# Designing an antibody Fv against a GFA family protein from Rhodospirillales

Trp115, a bulky indole side chain, is the last residue of the target chain shown here. It sits beside an acidic stretch containing Asp110 and Asp114. Elsewhere the site offers basic Arg80, Lys87 and Lys88, the aromatic residues Trp21, Tyr39 and Trp78, and an acid, Glu107. The binder is an antibody Fv. Every structure and every binding outcome below was computed; none was measured.

Target sequence: MTTGTCHCGAVKVTLAEQPAWVSDCNCSICRRYGVLWSYFTAKTVKTEASPEALARYSWGRKQLNFVHCKSCGCVMWWERAMPDPEKKMGVNMRMFDPAVLAAAQVEKLDGASDW

Starting design: VH: QVQLVQSGAEVKKPGASVKVSCKASGYEFTDHSISWVRQAPGQGLEWMGVIRRYYPPKYAQKLQGRVTMTTDTSTSTAYMELRSLRSDDTAVYYCARKFDFEEIVWGQGTTVTVSS VL: DIQMTQSPSSLSASVGDRVTITCRASEDPALFLSWYQQKPGKAPKLLIYAHDDEDTGVPSRFSGSGSGTDFTLTISSLQPEDFATYYCQQRHTNYTFGQGTKLEIK

Backbone model:
Amino acid sequence: MTTGTCHCGAVKVTLAEQPAWVSDCNCSICRRYGVLWSYFTAKTVKTEASPEALARYSWGRKQLNFVHCKSCGCVMWWERAMPDPEKKMGVNMRMFDPAVLAAAQVEKLDGASDW
Amino acid sequence: QVQLVQSGAEVKKPGASVKVSCKASGYEFTDHSISWVRQAPGQGLEWMGVIRRYYPPKYAQKLQGRVTMTTDTSTSTAYMELRSLRSDDTAVYYCARKFDFEEIVWGQGTTVTVSS
Amino acid sequence: DIQMTQSPSSLSASVGDRVTITCRASEDPALFLSWYQQKPGKAPKLLIYAHDDEDTGVPSRFSGSGSGTDFTLTISSLQPEDFATYYCQQRHTNYTFGQGTKLEIK
């Protein structure tokens, strides 16, 4: 098990296993966040935060929420707006011990070309 | 309402060029990509390439050297030009783009017929 | 470019049947694989993205699965409106399509 936190510690994410790879996506939102994602079935990800510690950003048809700590602004994960424990969510691996990222293979994703 | 409206059908001779337009409306044109896909009669879908802001276009290897994709942001229009046309370039040409996270909006298609 | 090979090229089935269509990539597309449905004279419709996530409004009888280079689209109980041509597409680099699988009524 491995746990990541936002900078202020109000939001925590716990994974059963650390990922073998992370995606470095260059799409519009991902390049602005500077995030490295790993993807997990939502039921396998434990999140710990008071409800008021979280804020959400979405746009367009609002099918996803990008969840960040309201206090320190760290982007923690994205999740489906209609929750489904069997579907994927993305976890910001920059919120974990740097050794977790150092052990992971970085996969460049051309999200800017995604149609 | 988001729409992609393509230019009309074209009949061309071998060796000519064709330039198909794809006008976007109902959203901000910037930061989104436009892909081009064609389908010959009775055949499967063939990805041709993609143009996106801030990056060079990418083209399918088979078409490299014959295709040019451009945009005009002032008119919210994407263009696909295919040169040195051959009879096997006869197809319906589609533009498409991701509008929202999971939504793909398609143009209506442009039939290009290449015959002598 | 990553080459996508679909199997079978065509398939006859009856309403109510369970149908599977497979797609093999020449290189691992890192889960970035989509499935589309296309009816004659229409633009393709997205069914599955990220190999196993259904697009909004897609009936629950459609499911995707797979890993590495091998991926499967399953229709658990075929309906009359499901007779169409199905394409996989890798969306990792240069977005190539499989050659298609035509699903016809028996």
């Amino acid at each position: 098990m491995t746990t990541g936190t936002c900078h202020c510690g109000a939001v925590k994410v716990t994974l059963a296993e650390q990922p073998a790879w992370v995606s470095d996506c260059n799409c519009s939102i991902c390049r602005r966040y500077g995030v490295l994602w790993s993807y997990f079935t939502a039921k396998t990800v434990k999140t710990e935060a008071s409800p008021e510690a979280l804020a959400r950003y979405s746009w367009g048809r609002k099918q996803l929420n990008f969840v960040h700590c309201k206090s320190c602004g760290c982007v923690m994960w994205w999740e489906r707006a209609m929750p489904d424990p069997e579907k994927k969510m993305g976890v910001n691996m920059r919120m974990f011990d740097p050794a977790v990222l150092a052990a992971a293979q970085v996969e460049k994703l051309d999200g800017a070309s995604d149609w | 309402q988001v729409q992609l409206v393509q230019s009309g059908a074209e009949v061309k001779k071998p060796g000519a060029s064709v330039k198909v337009s794809c006008k976007a409306s109902g959203y901000e044109f910037t930061d989104h990509s436009i892909s081009w896909v064609r389908q010959a009669p009775g055949q499967g879908l063939e990805w041709m390439g993609v143009i996106r802001r801030y990056y060079p276009p990418k083209y399918a290897q088979k078409l490299q050297g014959r295709v040019t994709m451009t945009t005009d942001t002032s008119t919210s229009t994407a263009y696909m030009e295919l040169r040195s046309l051959r009879s096997d370039d006869t197809a319906v040409y589609y533009c498409a783009r991701k509008f929202d996270f999971e939504e793909i909006v398609w143009g209506q298609g442009t039939t290009v017929t290449v015959s002598s | 470019d990553i080459q996508m090979t679909q199997s079978p090229s065509s398939l006859s089935a009856s309403v109510g049947d369970r149908v599977t269509i497979t797609c093999r990539a020449s290189e691992d597309p890192a889960l970035f694989l989509s499935w589309y449905q296309q009816k004659p004279g229409k633009a393709p419709k997205l069914l599955i993205y990220a190999h196993d996530d259904e697009d909004t409004g897609v009936p629950s009888r459609f499911s995707g699965s797979g890993s590495g280079t091998d991926f499967t689209l399953t229709i658990s109980s075929l309906q009359p409106e499901d007779f169409a041509t199905y394409y996989c597409q890798q969306r990792h680099t240069n977005y190539t399509f499989g050659q298609g699988t035509k699903l016809e009524i028996k």

Residues are numbered sequentially along each chain. Binder residues carry the label VH or VL; residues without one belong to the target. In the starting model, VH Arg52 and VH Lys58 paired with Asp110, while VL Asp52 paired with Lys88.

## VL Ala30→Arg

VL Ala30, in CDR-L1, made only marginal contact with Trp21. Replacing it with arginine was predicted to be strongly beneficial, and the edit was carried forward. VL Arg30 packed against Trp21 and Glu107, formed a salt bridge with Glu107 and hydrogen-bonded to Gln105. The likely reason is charge: a small neutral residue became a long basic one near an acid.

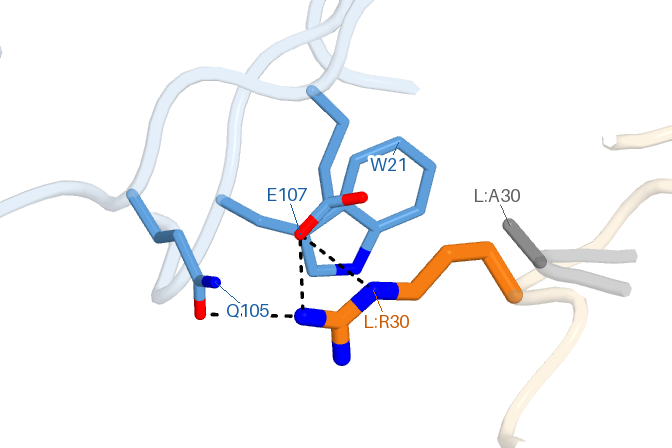
VL Ala30→Arg, with the old side chain in gray, the new one in orange and the target's Trp21, Gln105 and Glu107 in blue. Here and below, any dashes link polar atoms that lie close in one sampled model; the text counts only contacts that most of the models share.

## VL Arg30→Ser, VL Phe32→Tyr and VL Arg91→Thr

Three edits were made together. VL Arg30 held the contacts just described, VL Phe32 packed on Trp21, Tyr39 and Leu109, and VL Arg91 in CDR-L3 paired with Asp114. The trio scored far below the best design so far and was dropped. The model gave no reliable placement for the new side chains, so the contacts cannot explain the loss or divide it among the edits.

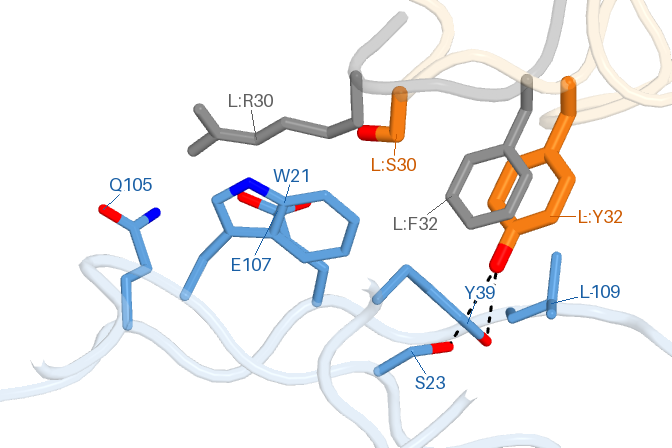
VL Arg30→Ser and VL Phe32→Tyr, with the target's Trp21, Ser23, Tyr39, Gln105, Glu107 and Leu109.

## VL Asp52→Gly

VL Asp52, in CDR-L2, formed a salt bridge with Lys88. With glycine there, the design was predicted to bind much more weakly, so aspartate stayed. The glycine had no lasting contact with the target, and nearby contacts from VL Leu31 and VL Ala50 to Lys88 also disappeared. Losing the negative charge opposite a lysine probably mattered most.

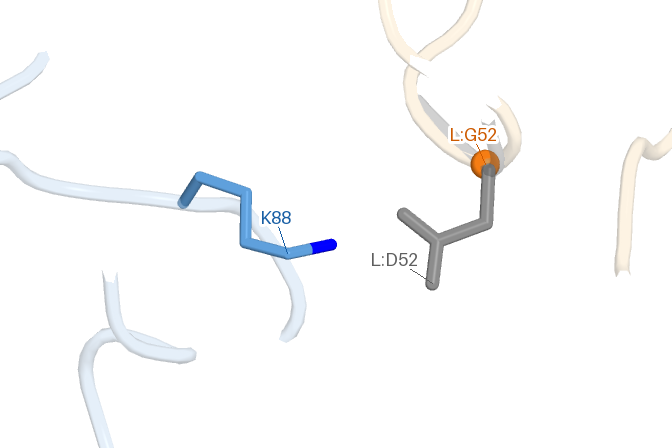
VL Asp52→Gly, with the target's Lys88.

## VL Arg30→Gln

This edit returned to VL Arg30, which paired with Glu107, hydrogen-bonded to Gln105 and packed on Trp21. Glutamine was strongly disfavored by the calculation, and arginine was kept. VL Gln30 still packed on Trp21 and gained a hydrogen bond to it, but its contacts with Gln105 and Glu107 were gone. A neutral side chain cannot form a salt bridge with Glu107, which plausibly accounts for the drop.

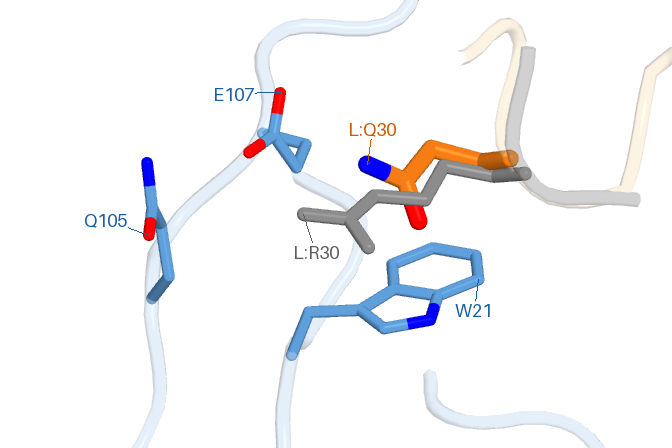
VL Arg30→Gln, with the target's Trp21, Gln105 and Glu107.

## VH Glu102→Asp

VH Glu102, in CDR-H3, formed a salt bridge with Arg80. Shortening it to aspartate was predicted to be neutral, and the edit was not adopted. VH Asp102 kept the salt bridge, although VL Leu31 no longer packed on Lys88. Both residues carry the same negative charge, which may be why little changed.

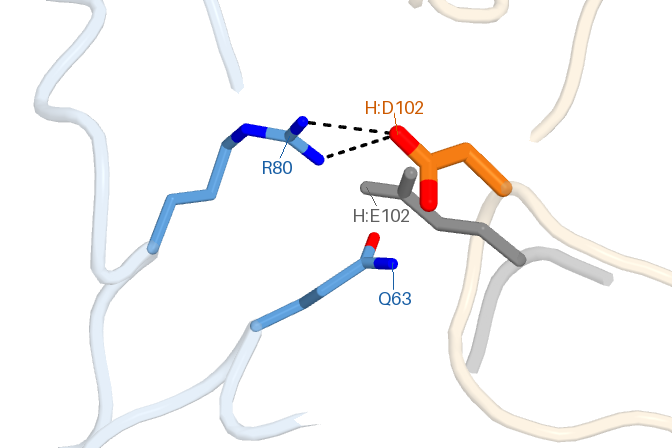
VH Glu102→Asp, with the target's Gln63 and Arg80.

## VH Lys58→Arg, VH Asp100→His and VL Ala50→Tyr

Here VH Lys58 paired with Asp110 from CDR-H2, VH Asp100 packed on Gln63 from CDR-H3, and the backbone of VL Ala50 hydrogen-bonded to Lys88. The combined edits raised predicted affinity, and all three were carried forward. VH Arg58 kept the salt bridge. VH His100 packed on Leu64 and Trp115, with a backbone-to-backbone hydrogen bond to Asp114, and VL Tyr50 packed on Trp78 and Lys88. The two added aromatic rings may have helped, but the trial does not separate the three edits.

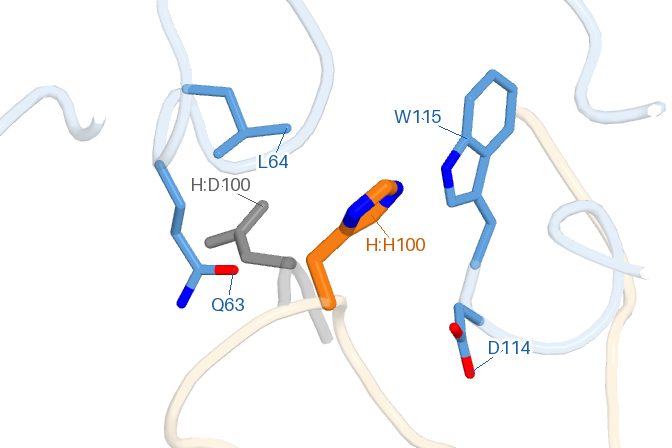
VH Asp100→His, with the old binder laid onto the new pose and the target's Gln63, Leu64, Asp114 and Trp115.

## VL Tyr49→Lys

VL Tyr49, a framework residue, hydrogen-bonded to Arg80. Lysine in its place scored far below the best design so far, and tyrosine stayed. VL Lys49 had no steady contact. VL Asp53 now paired with Arg80 and VL Glu54 with Lys87, but several VH contacts were lost, including the VH Ser33 hydrogen bond to the Trp115 backbone. Placing a positive charge near Arg80 probably caused repulsion.

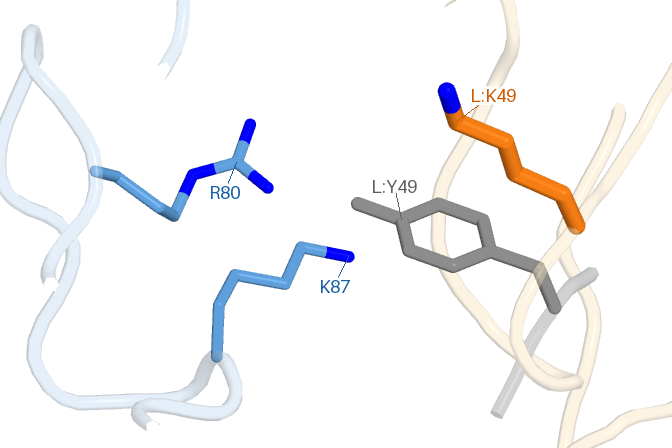
VL Tyr49→Lys, with the target's Arg80 and Lys87.

## VH Val50→Ile

VH Val50, in CDR-H2, packed on Ser113. Predicted affinity was essentially unchanged with isoleucine, and valine was retained. The new side chain packed on the same serine. The two residues are both greasy and differ little in size, which fits the result.

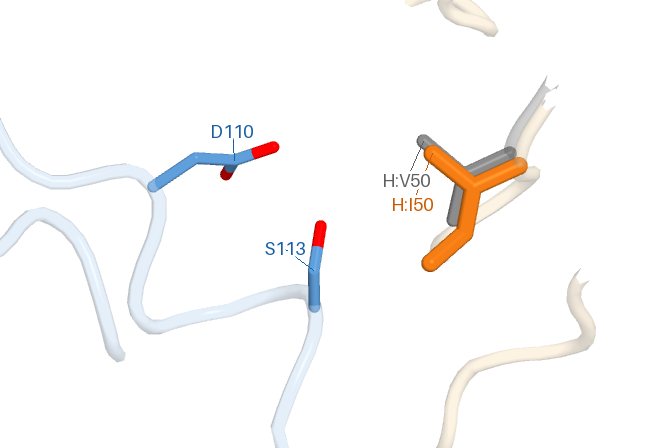
VH Val50→Ile, with the target's Asp110 and Ser113.

## VH Tyr55→His, VL Asp52→Thr and VL Tyr95→His

VH Tyr55 hydrogen-bonded to the backbone of Asn26 and packed on Asn26 and Ala112. VL Asp52 paired with Lys88, and VL Tyr95 hydrogen-bonded to the backbone of Asp110 while packing on Ser113. Together the replacements were predicted to bind more weakly, and none was kept. VH His55 packed only on Asn26, VL Thr52 kept a hydrogen bond to Lys88, and VL His95 made faint contact with Ser113 and Asp114. Losing the charge at VL 52 may have contributed, but the edits cannot be separated.

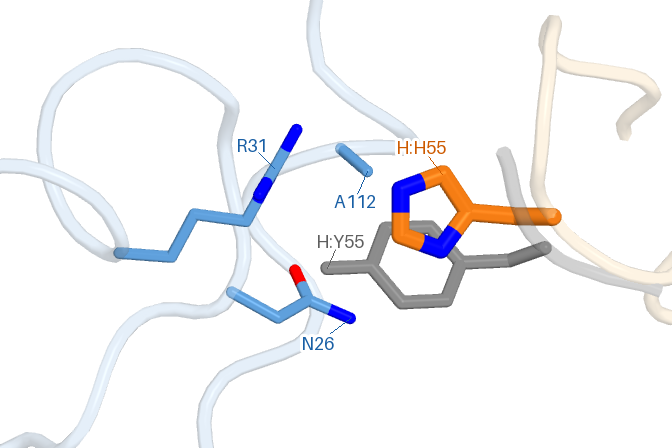
VH Tyr55→His, with the target's Asn26, Arg31 and Ala112.

## VH Lys98→Tyr

In the best design so far, VH Lys98 of CDR-H3 made only light contact with Asp114 and Trp115. Tyrosine was predicted to be neutral, and lysine stayed. VH Tyr98 lay just as lightly against Ser113, Asp114 and Trp115. Since the lysine formed no salt bridge in this pose, little charge pairing was there to lose.

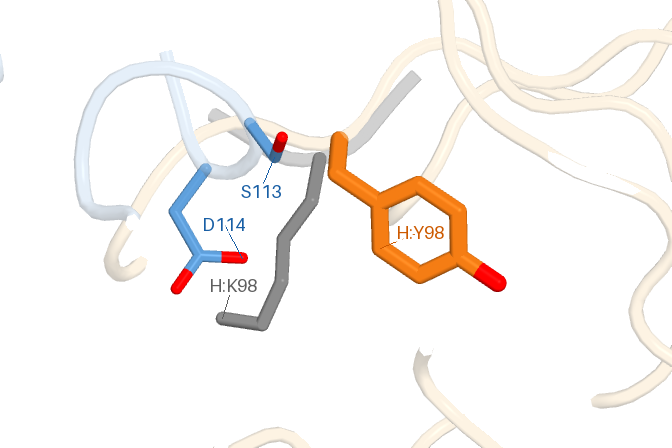
VH Lys98→Tyr, with the target's Ser113 and Asp114.

## VL Phe32→Leu

VL Phe32 packed on Trp21, Tyr39 and Leu109. Leucine was disfavored by the calculation, and phenylalanine was retained. VL Leu32 kept only a weak contact with Leu109. VL Leu31 also came away from Trp21 and Tyr39, and VL Tyr50 from Trp78. A smaller side chain without an aromatic ring probably filled this pocket of rings less well.

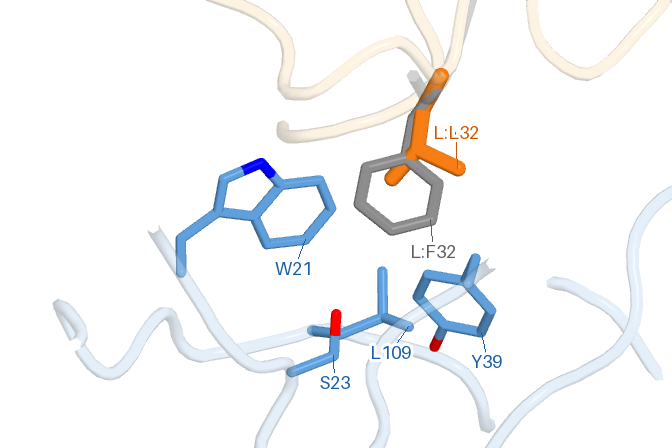
VL Phe32→Leu, with the target's Trp21, Ser23, Tyr39 and Leu109.

## VH Tyr55→Leu

VH Tyr55 was changed alone this time, from a tyrosine that hydrogen-bonded to the Asn26 backbone and packed on Asn26 and Ala112. The leucine version scored level with the best design so far and was not adopted. VH Leu55 touched both residues only lightly and cannot make the side-chain hydrogen bond. That bond may therefore have added little to predicted affinity.

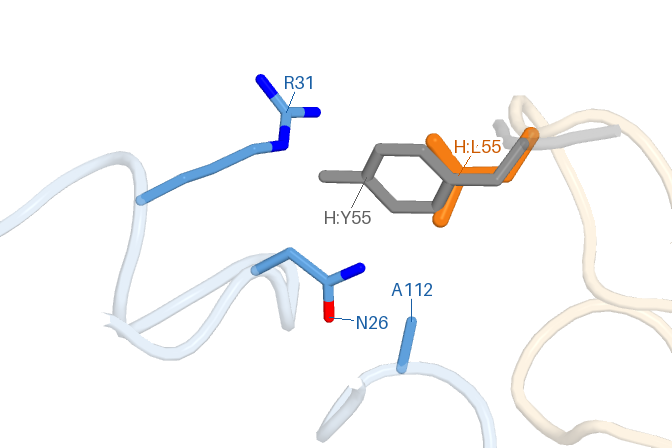
VH Tyr55→Leu, with the target's Asn26, Arg31 and Ala112.

## VL Arg30→Val

VL Arg30 again began with its salt bridge to Glu107, its hydrogen bond to Gln105 and its packing on Trp21. Valine was predicted to be strongly deleterious, so arginine remained. VL Val30 still packed on Trp21 and Glu107 but lost both polar interactions, and VL Leu31 and VL Tyr50 lost aromatic contacts nearby. Packing without charge was apparently not enough beside Glu107.

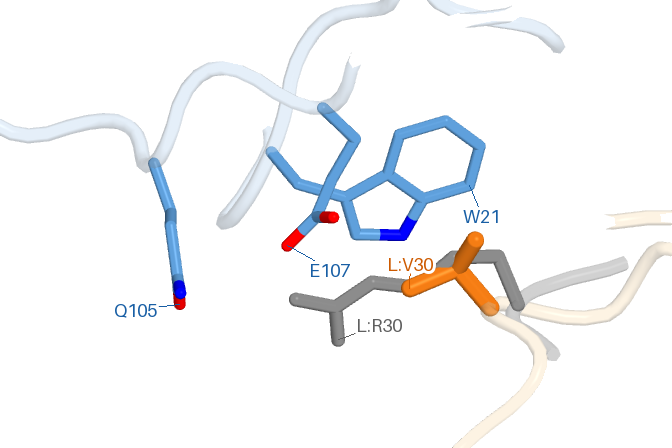
VL Arg30→Val, with the target's Trp21, Gln105 and Glu107.

## VH Tyr54→Gln, VH His100→Phe and VL Tyr49→Phe

VH Tyr54 lay lightly against Arg31, VH His100 packed on Leu64 and Trp115, and VL Tyr49 hydrogen-bonded to Arg80. Changing all three left the predicted affinity about where it was, and the set was not adopted. VH Gln54 packed on Ser28, VH Phe100 added contact with Trp78, and VL Phe49 only grazed Arg80. Positions 100 and 49 both stayed aromatic, which may explain the tolerance, though opposing effects could also have canceled.

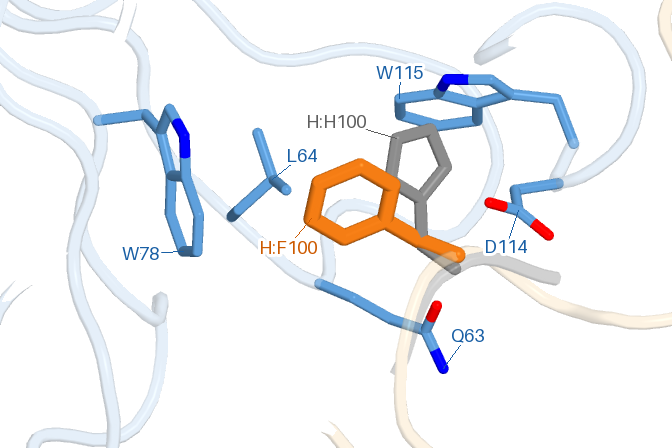
VH His100→Phe, with the target's Gln63, Leu64, Trp78, Asp114 and Trp115.

## VH Arg52→Tyr

VH Arg52, in CDR-H2, paired with Asp110, hydrogen-bonded to Ser113 and packed on Ala112 and Ser113. Tyrosine lowered predicted affinity, and arginine was kept. VH Tyr52 made only slight contact with Asn26 and Ser28. The likely cause is the loss of a positive charge facing Asp110.

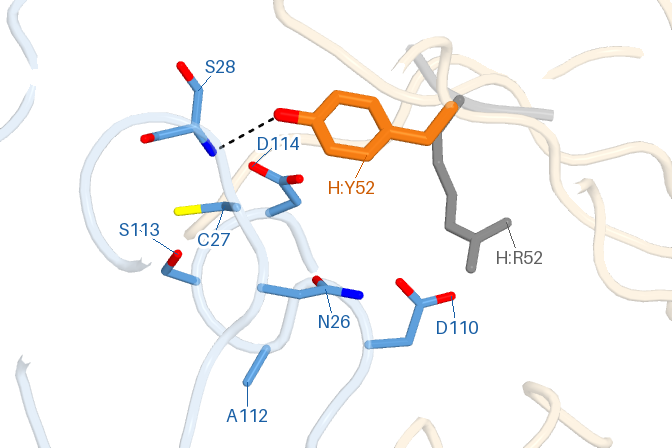
VH Arg52→Tyr, with the target's Asn26, Cys27, Ser28, Asp110, Ala112, Ser113 and Asp114.

## VH Phe101→Glu

VH Phe101, in CDR-H3, packed on Leu64, Trp78 and Arg80, and its backbone hydrogen-bonded to Gln63. The calculation found glutamate neutral, and phenylalanine stayed. VH Glu101 placed a negative charge near Asp114, an unfavorable pairing, but VH Lys98 gained a salt bridge with that same aspartate. This gain may have offset the lost packing.

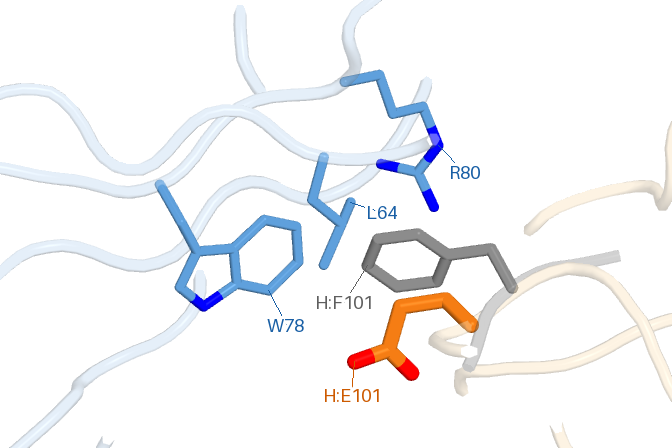
VH Phe101→Glu, with the target's Leu64, Trp78 and Arg80.

## VH Glu103→Tyr

VH Glu103, also in CDR-H3, formed a salt bridge with Arg61. Tyrosine scored above the best design so far and was carried forward. VH Tyr103 itself had no steady contact with the target, so its own contacts do not explain the gain. Elsewhere, VH Lys98 gained a salt bridge with Asp114 and VH Arg58 packed on Asp110, while VH His100 and VH Phe101 lost contact with Leu64. The stronger pairing with the acidic stretch may have helped.

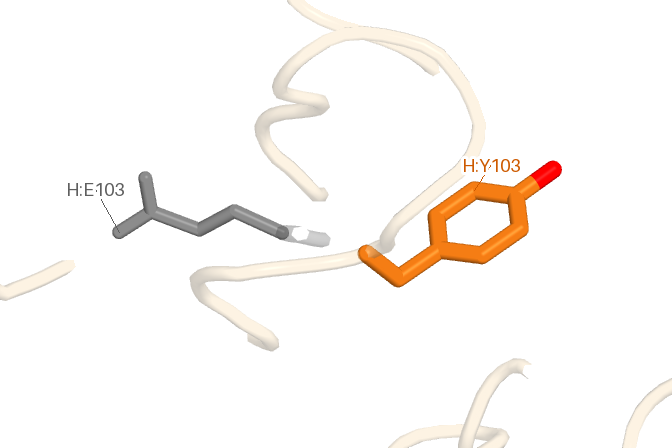
VH Glu103→Tyr, with the old binder laid onto the new pose and no target residue close enough to be drawn.

## The overall best design

The best design overall combined VL Ala30→Arg, VH Lys58→Arg, VH Asp100→His, VL Ala50→Tyr and VH Glu103→Tyr. It scored far above the starting design. In its model, VH Glu102 paired with Arg61, the residue VH Glu103 had engaged at the start.

Final design: VH: QVQLVQSGAEVKKPGASVKVSCKASGYEFTDHSISWVRQAPGQGLEWMGVIRRYYPPRYAQKLQGRVTMTTDTSTSTAYMELRSLRSDDTAVYYCARKFHFEYIVWGQGTTVTVSS VL: DIQMTQSPSSLSASVGDRVTITCRASEDPRLFLSWYQQKPGKAPKLLIYYHDDEDTGVPSRFSGSGSGTDFTLTISSLQPEDFATYYCQQRHTNYTFGQGTKLEIK

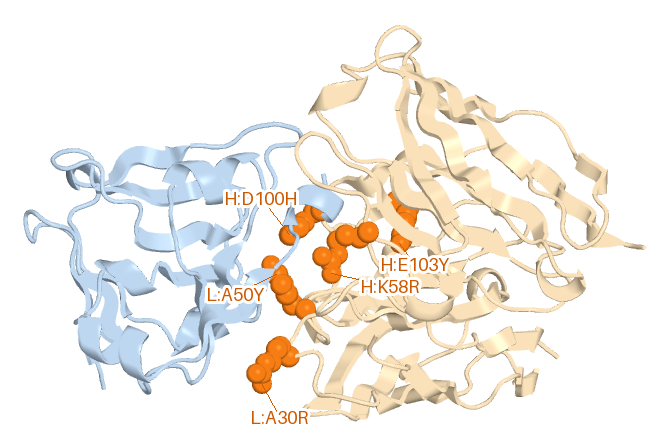
The whole final complex, with the target in pale blue, the binder in pale orange and the side chains that differ from the start as orange spheres.

## What this target wants from a binder

The predictions favored matching charge to each part of the site. Near Glu107, VL 30 needed arginine: glutamine and valine alone were each much worse, and serine also failed, though in a group. Opposite Lys88, VL 52 favored aspartate; glycine was much worse, and threonine was in a losing set. Facing Asp110, VH 52 favored arginine over tyrosine, while VH 58 kept its salt bridge as lysine or arginine.

The pocket formed by Trp21, Tyr39 and Leu109 favored phenylalanine at VL 32 over the smaller leucine. Aromatic residues also appeared in favorable or neutral sets at VH 100 and VL 50, but neither position was tested alone. At VL 49, beside Arg80, lysine was the choice to avoid.

Other positions were more forgiving. VH 50 accepted valine or isoleucine, VH 55 tyrosine or leucine, VH 98 lysine or tyrosine, VH 101 phenylalanine or glutamate, and VH 102 either acid. VH 103 favored tyrosine over glutamate for reasons its own contacts do not show. Overall, the predictions advise keeping the charge pairs at VL 30, VL 52 and VH 52 and the ring at VL 32, and exploring elsewhere first.